Client: Which surface does the binder cover on this metallo-beta-lactamase domain-containing protein from Acidithiobacillus caldus?

The target sequence: MQILSWHDPASGTDVYRVLWDASRCEAAFVDIPESAVEEALERLLGAEPKLRLRYAITTHWRADTEAAAERLSVLCPALQIVAPHWGDWDASALAPLRLGGHSLQLTALGNGYFGVYGPTYCLCGEVWDGRGRWRGDALGQRFLRRLSPHTRLFALDSTSQGILWREWQSLHGQQVVNLAAIRSLRHTRKKRPA

The starting minibinder: MLKLKGKPVSYRAVFLALHYYAPKGLQEISLEELIEDYEDEVKKFSKEEIEQIKEIIDELNELLRKNPNINKKEFFEEAAKIFGINAKFLRRYR

Consultant: Mainly the target's helical stretch from A63 to S73, with E34, W61 and W86 nearby, a mix of acidic and nonpolar side chains. The binder's first helix lays Y11, R12, F15, L16 and H19 against it, and its last helix adds F89 and R92. All structures and binding outcomes here are computed, not measured. The best design so far is our template.

Client: Would the E41R variant bind better or worse than the starting design?

Consultant: Far worse, by prediction. The binder's E41, in helix 2, only grazes target W61 and R62, and with arginine there no reliable pose emerges. A positive charge beside R62 may be repelled.

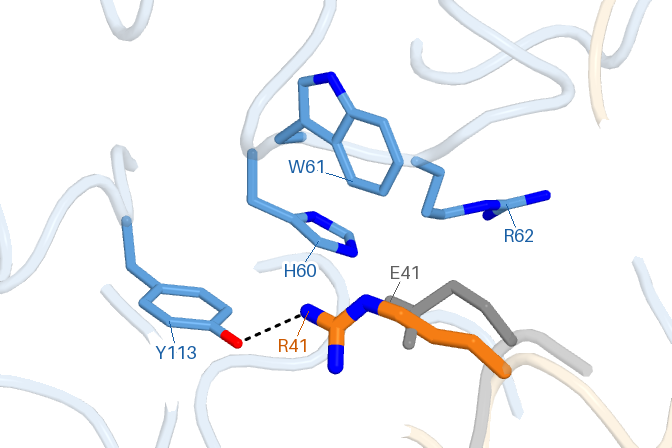
E41R near target W61 and R62, with the old side chain gray, the new one orange and target residues blue. These views use one predicted model apiece and draw its polar contacts as dashes; the text goes by what most predictions agree on, which may be fewer bonds.

Client: Should I prioritize Y11R?

Consultant: Yes, predicted binding rises sharply. In helix 1, the tyrosine rests against target E34, A67, E70 and R71. Arginine still lies against E34 and A67 and forms salt bridges with both glutamates, which probably outweighs having R71 nearby. The binder's L16 also picks up target A63. This becomes the template.

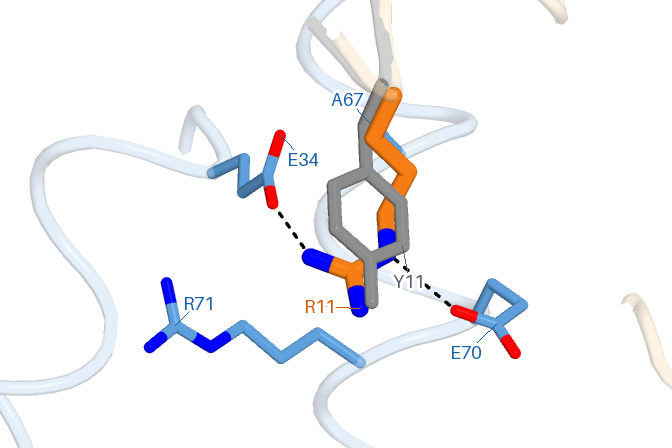
Y11R among target E34, A67, E70 and R71.

Client: Is K73E+E78A+Y93N predicted to be the better binder?

Consultant: No, it is predicted to be far worse, with no dependable pose. The binder's K73 and E78, in helix 4, have no steady target contact, and its Y93, in helix 5, just brushes target W61 and E66. Such sparse contacts don't explain the loss or identify the mutation responsible.

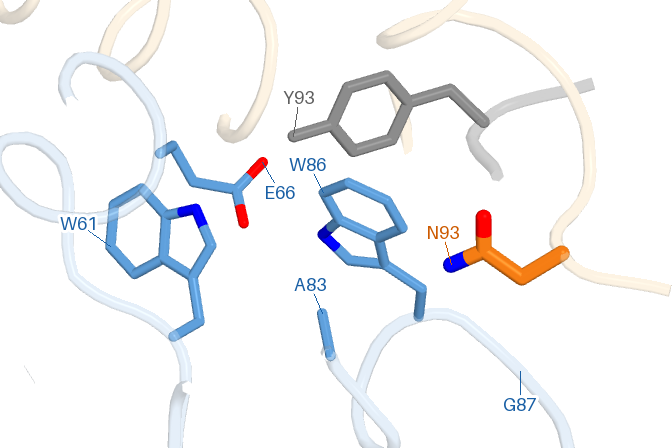
Y93N near target W61, E66 and W86, with the variant laid onto the template's pose.

Client: True or false: E41D+K44Y+I85L would cost some binding.

Consultant: True, much of the predicted binding is lost, and the binder docks differently. Its position 41 leaves target W61, R62 and A63 for A78. Its position 44 trades a like-charge neighbor, target R62, for hydrogen bonds to E26 and R52 and packing against R52 and R54. Its loop residue 85 loses a light touch on target E70. The new contacts apparently don't make up for the move.

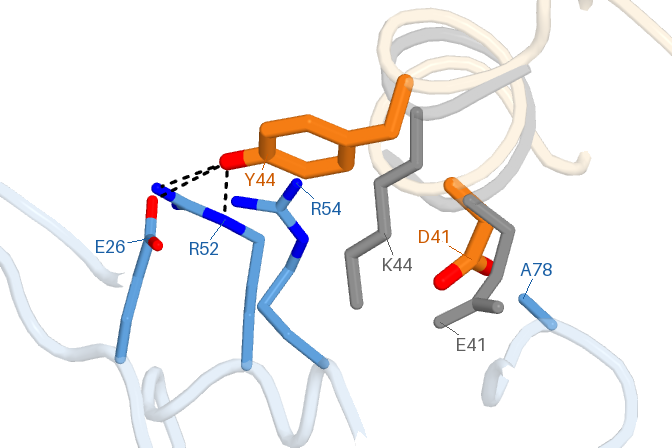
K44Y and E41D near target E26, R52, R54 and A78, with the old binder laid onto the new pose.

Client: Would you expect I85L alone to destabilise the complex?

Consultant: Yes, severely; the prediction no longer settles on a pose. The binder's I85 only skims target E70, and leucine merely moves a branch of the side chain, so the contacts don't account for so large a drop.

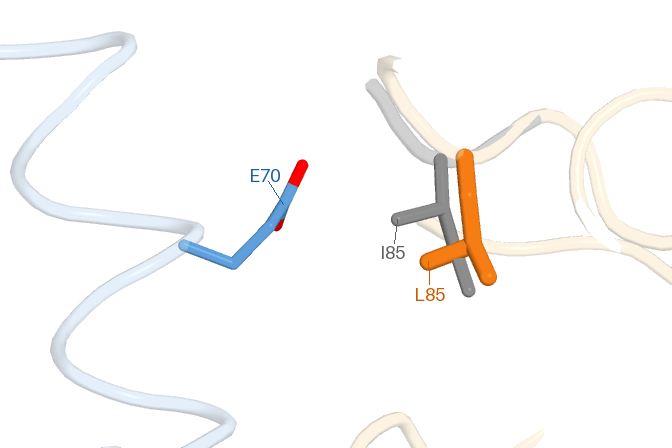
I85L beside target E70, with the variant laid onto the template's pose.

Client: Does A17V bind better or worse than the template?

Consultant: Far worse in the model. Neither side chain at this helix 1 position steadily contacts the target, yet the pose shifts. The binder's R12 loses target A63, while its H19, Y38 and E41 gain contacts with target E66, W61 and A63, respectively. The bulkier valine may disturb the binder's own packing.

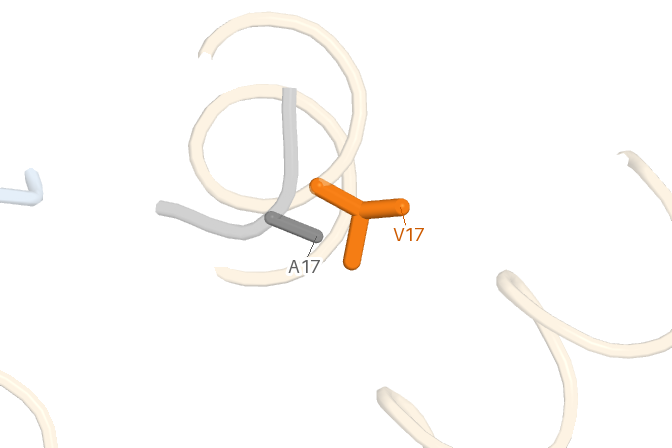
A17V, with no target residue close enough to be drawn.

Client: Should R12Y be a priority to make?

Consultant: No, expected binding falls steeply, and the binder has no trustworthy placement. Its R12 lies against target A63 and D64. A flexible, positive side chain plausibly suits that acidic spot better than a rigid ring, though no salt bridge is predicted.

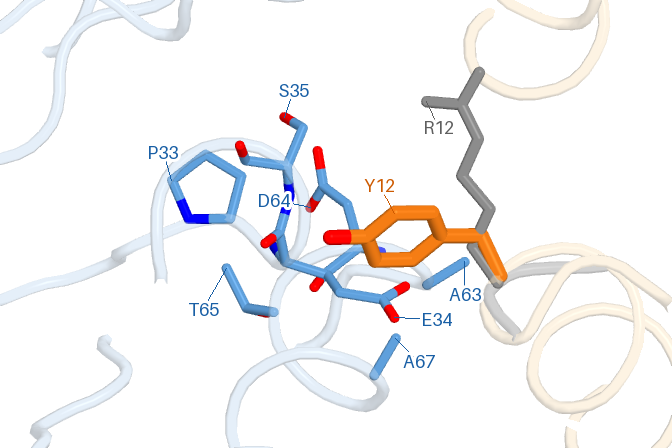
R12Y near target E34, A63 and D64, with the variant laid onto the template's pose.

Client: Is R11E+I85F+R92T predicted to beat the template?

Consultant: No, it is predicted to be much weaker and finds no clear pose. The binder's position 11 now puts a negative charge where arginine paired with target E34 and E70. Its position 85 grows beside target E70, and threonine shortens position 92, which rested on target W86. The charge reversal is a likely suspect, but it isn't isolated.

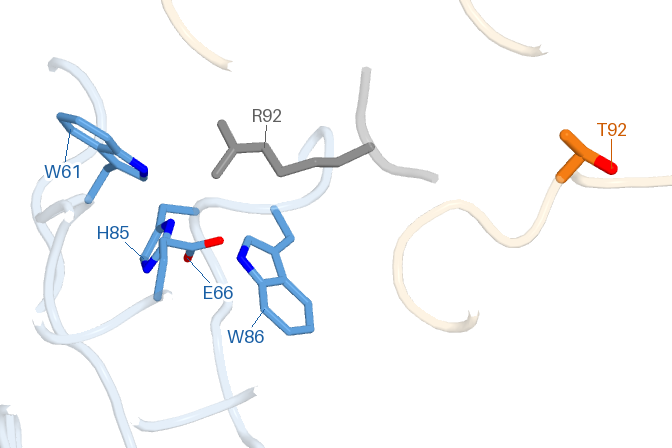
R92T near target E66 and W86, with the variant laid onto the template's pose.

Client: True or false: R11K+F15A+K43S would give up some binding.

Consultant: True, the predicted loss is large, leaving the pose undetermined. Lysine keeps the charge of binder position 11 but offers fewer hydrogen bonds. Alanine removes the ring with which the binder's F15 covers target E66, A67 and E70, while its K43 has no steady contact. The missing ring may matter most, though the three change together.

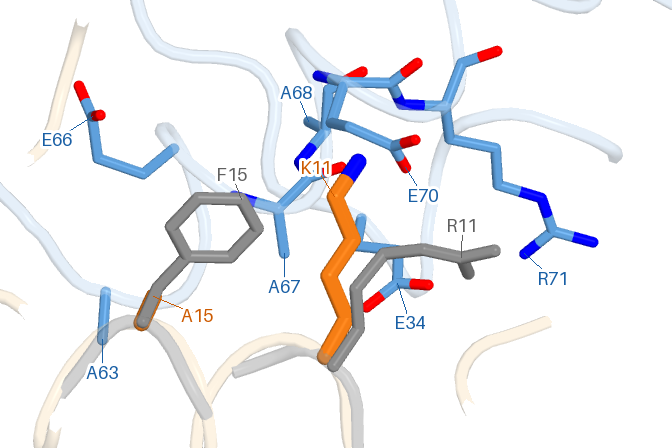
R11K and F15A near target E34, E66, A67 and E70, with the variant laid onto the template's pose.

Client: Would L16Q destabilise the complex?

Consultant: Yes, greatly, according to the prediction, which yields no reliable pose. The binder's L16 nestles against target W61 and A63, and a polar amide is probably a poor partner for that nonpolar patch.

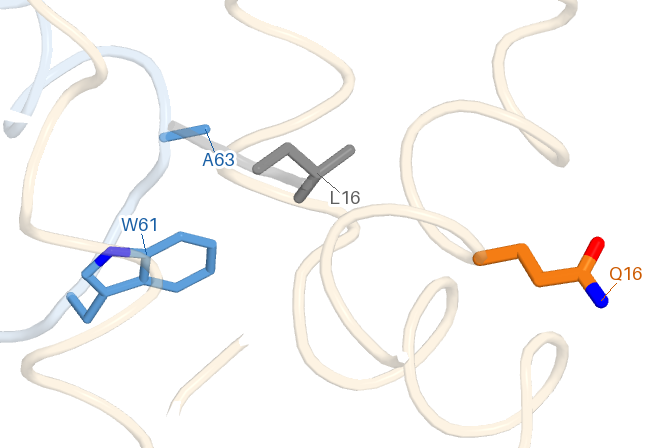
L16Q beside target W61 and A63, with the variant laid onto the template's pose.

Client: Would L16S bind better or worse than the template?

Consultant: Far worse by prediction, again without a settled pose. Serine is polar and likely too short to cover target W61 and A63. Together, the two variants suggest this position needs hydrophobic bulk.

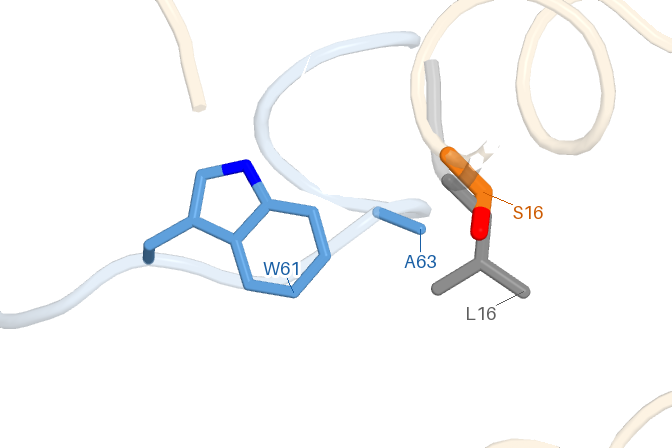
L16S beside target W61 and A63, with the variant laid onto the template's pose.

Client: Should I prioritize R12H+D40E+F89Q?

Consultant: No, computed binding drops heavily, and no convincing complex forms. The binder gives up its arginine against target A63 and D64, and its phenylalanine against target A69, E70, S73 and W86. Its D40 has no steady contact in the template. Either of those two losses could be responsible.

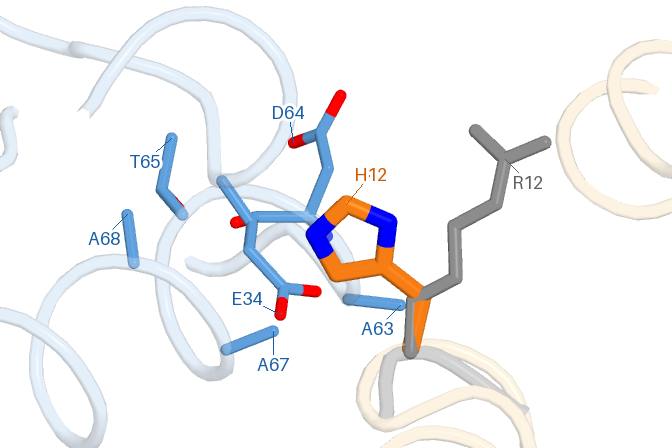
R12H near target A63 and D64, with the variant laid onto the template's pose.

Client: Is R11I+F89R+Y93F predicted to be the stronger binder?

Consultant: No, it is predicted to be far weaker. The binder's I11 fits against target E34, A67, E70 and R71 but cannot form salt bridges. Its R89 makes one with target E70, replacing the phenylalanine's broad packing. Its position 93 loses faint contact with target W61 and E66, and its F15 lets go of target A67. One new charge pair seems too little to offset all that.

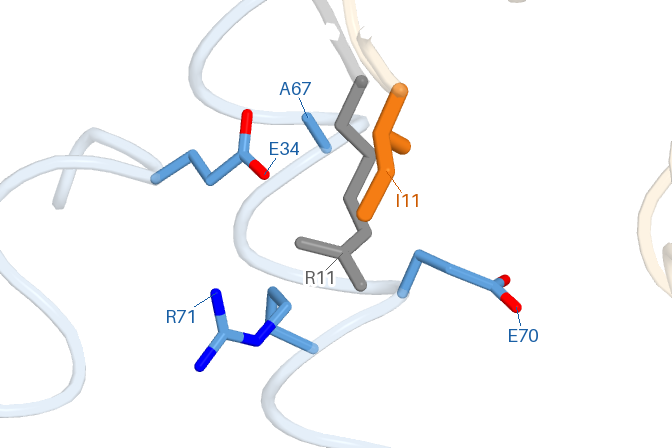
R11I among target E34, A67, E70 and R71.

Client: True or false: H19M would cost some binding.

Consultant: True, modelled binding falls a long way, with no dependable pose. The binder's H19 leans on target W61. Methionine could also pack there, so histidine's flat shape or polarity may be what counts.

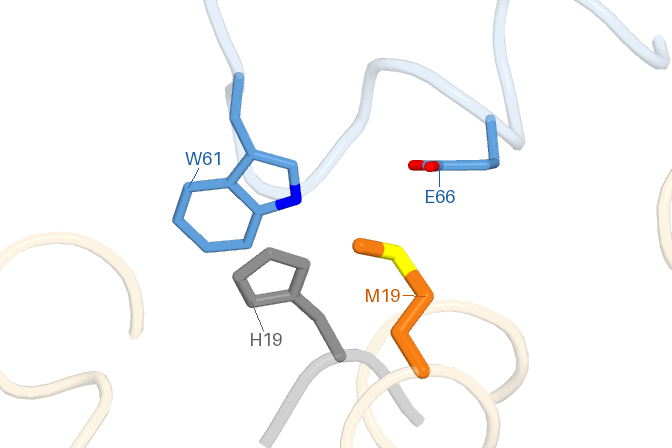
H19M near target W61 and E66, with the variant laid onto the template's pose.

Client: Would you expect Y38M+K43E+I85L to destabilise the complex?

Consultant: No, it is predicted to be strongly stabilised, and all three mutations carry forward. In the binder's helix 2, M38 settles onto target W61, which tyrosine only brushed, while position 43 still has no steady contact. Its L85 now packs against target E70. Next door, its N86 gains a backbone hydrogen bond to target E70, a hydrogen bond to S73 and contact with V74, though its L16 loses target A63. Since I85L alone fares badly, the predicted gain seems to need one or both of the other mutations.

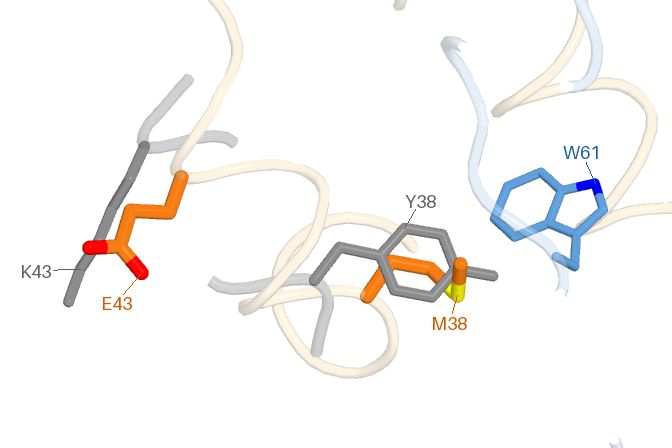
Y38M and K43E, with target W61 drawn.

Client: Which design comes out best overall?

Consultant: Y11R+Y38M+K43E+I85L, predicted to bind far better than the start, with a confidently modelled interface.

Its sequence: MLKLKGKPVSRRAVFLALHYYAPKGLQEISLEELIEDMEDEVEKFSKEEIEQIKEIIDELNELLRKNPNINKKEFFEEAAKIFGLNAKFLRRYR

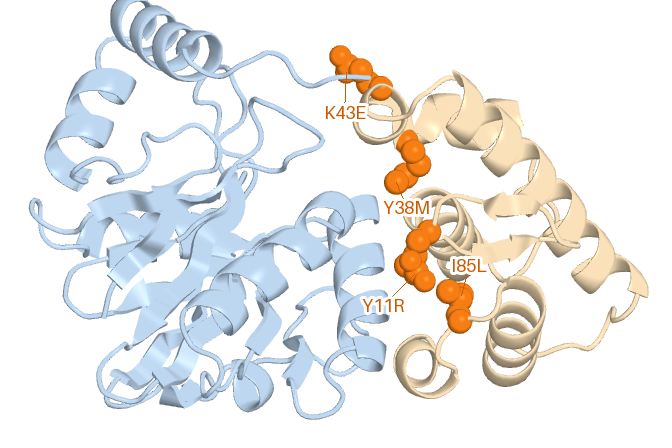
The final complex, with the target pale blue, the binder pale orange and side chains that differ from the start as orange spheres.

Client: What does this target want from a binder?

Consultant: The predictions favor arginine at binder position 11, bridging target E34 and E70, and at 12, against target A63 and D64. Around target W61, they favor the binder's hydrophobic L16 and the ring of H19, with M38 and the acidic E41 alongside.

The binder's aromatic F15 and F89 cover the target helix, and its L85 and N86 extend that coverage, though evidence for these four and M38 comes largely from combined mutations. Its R92 and Y93 make polar contacts with target E66 in the final model.

On the binder, the predictions argue against polar residues at 16, arginine at 41, tyrosine at 12, methionine at 19, valine at 17 and I85L by itself.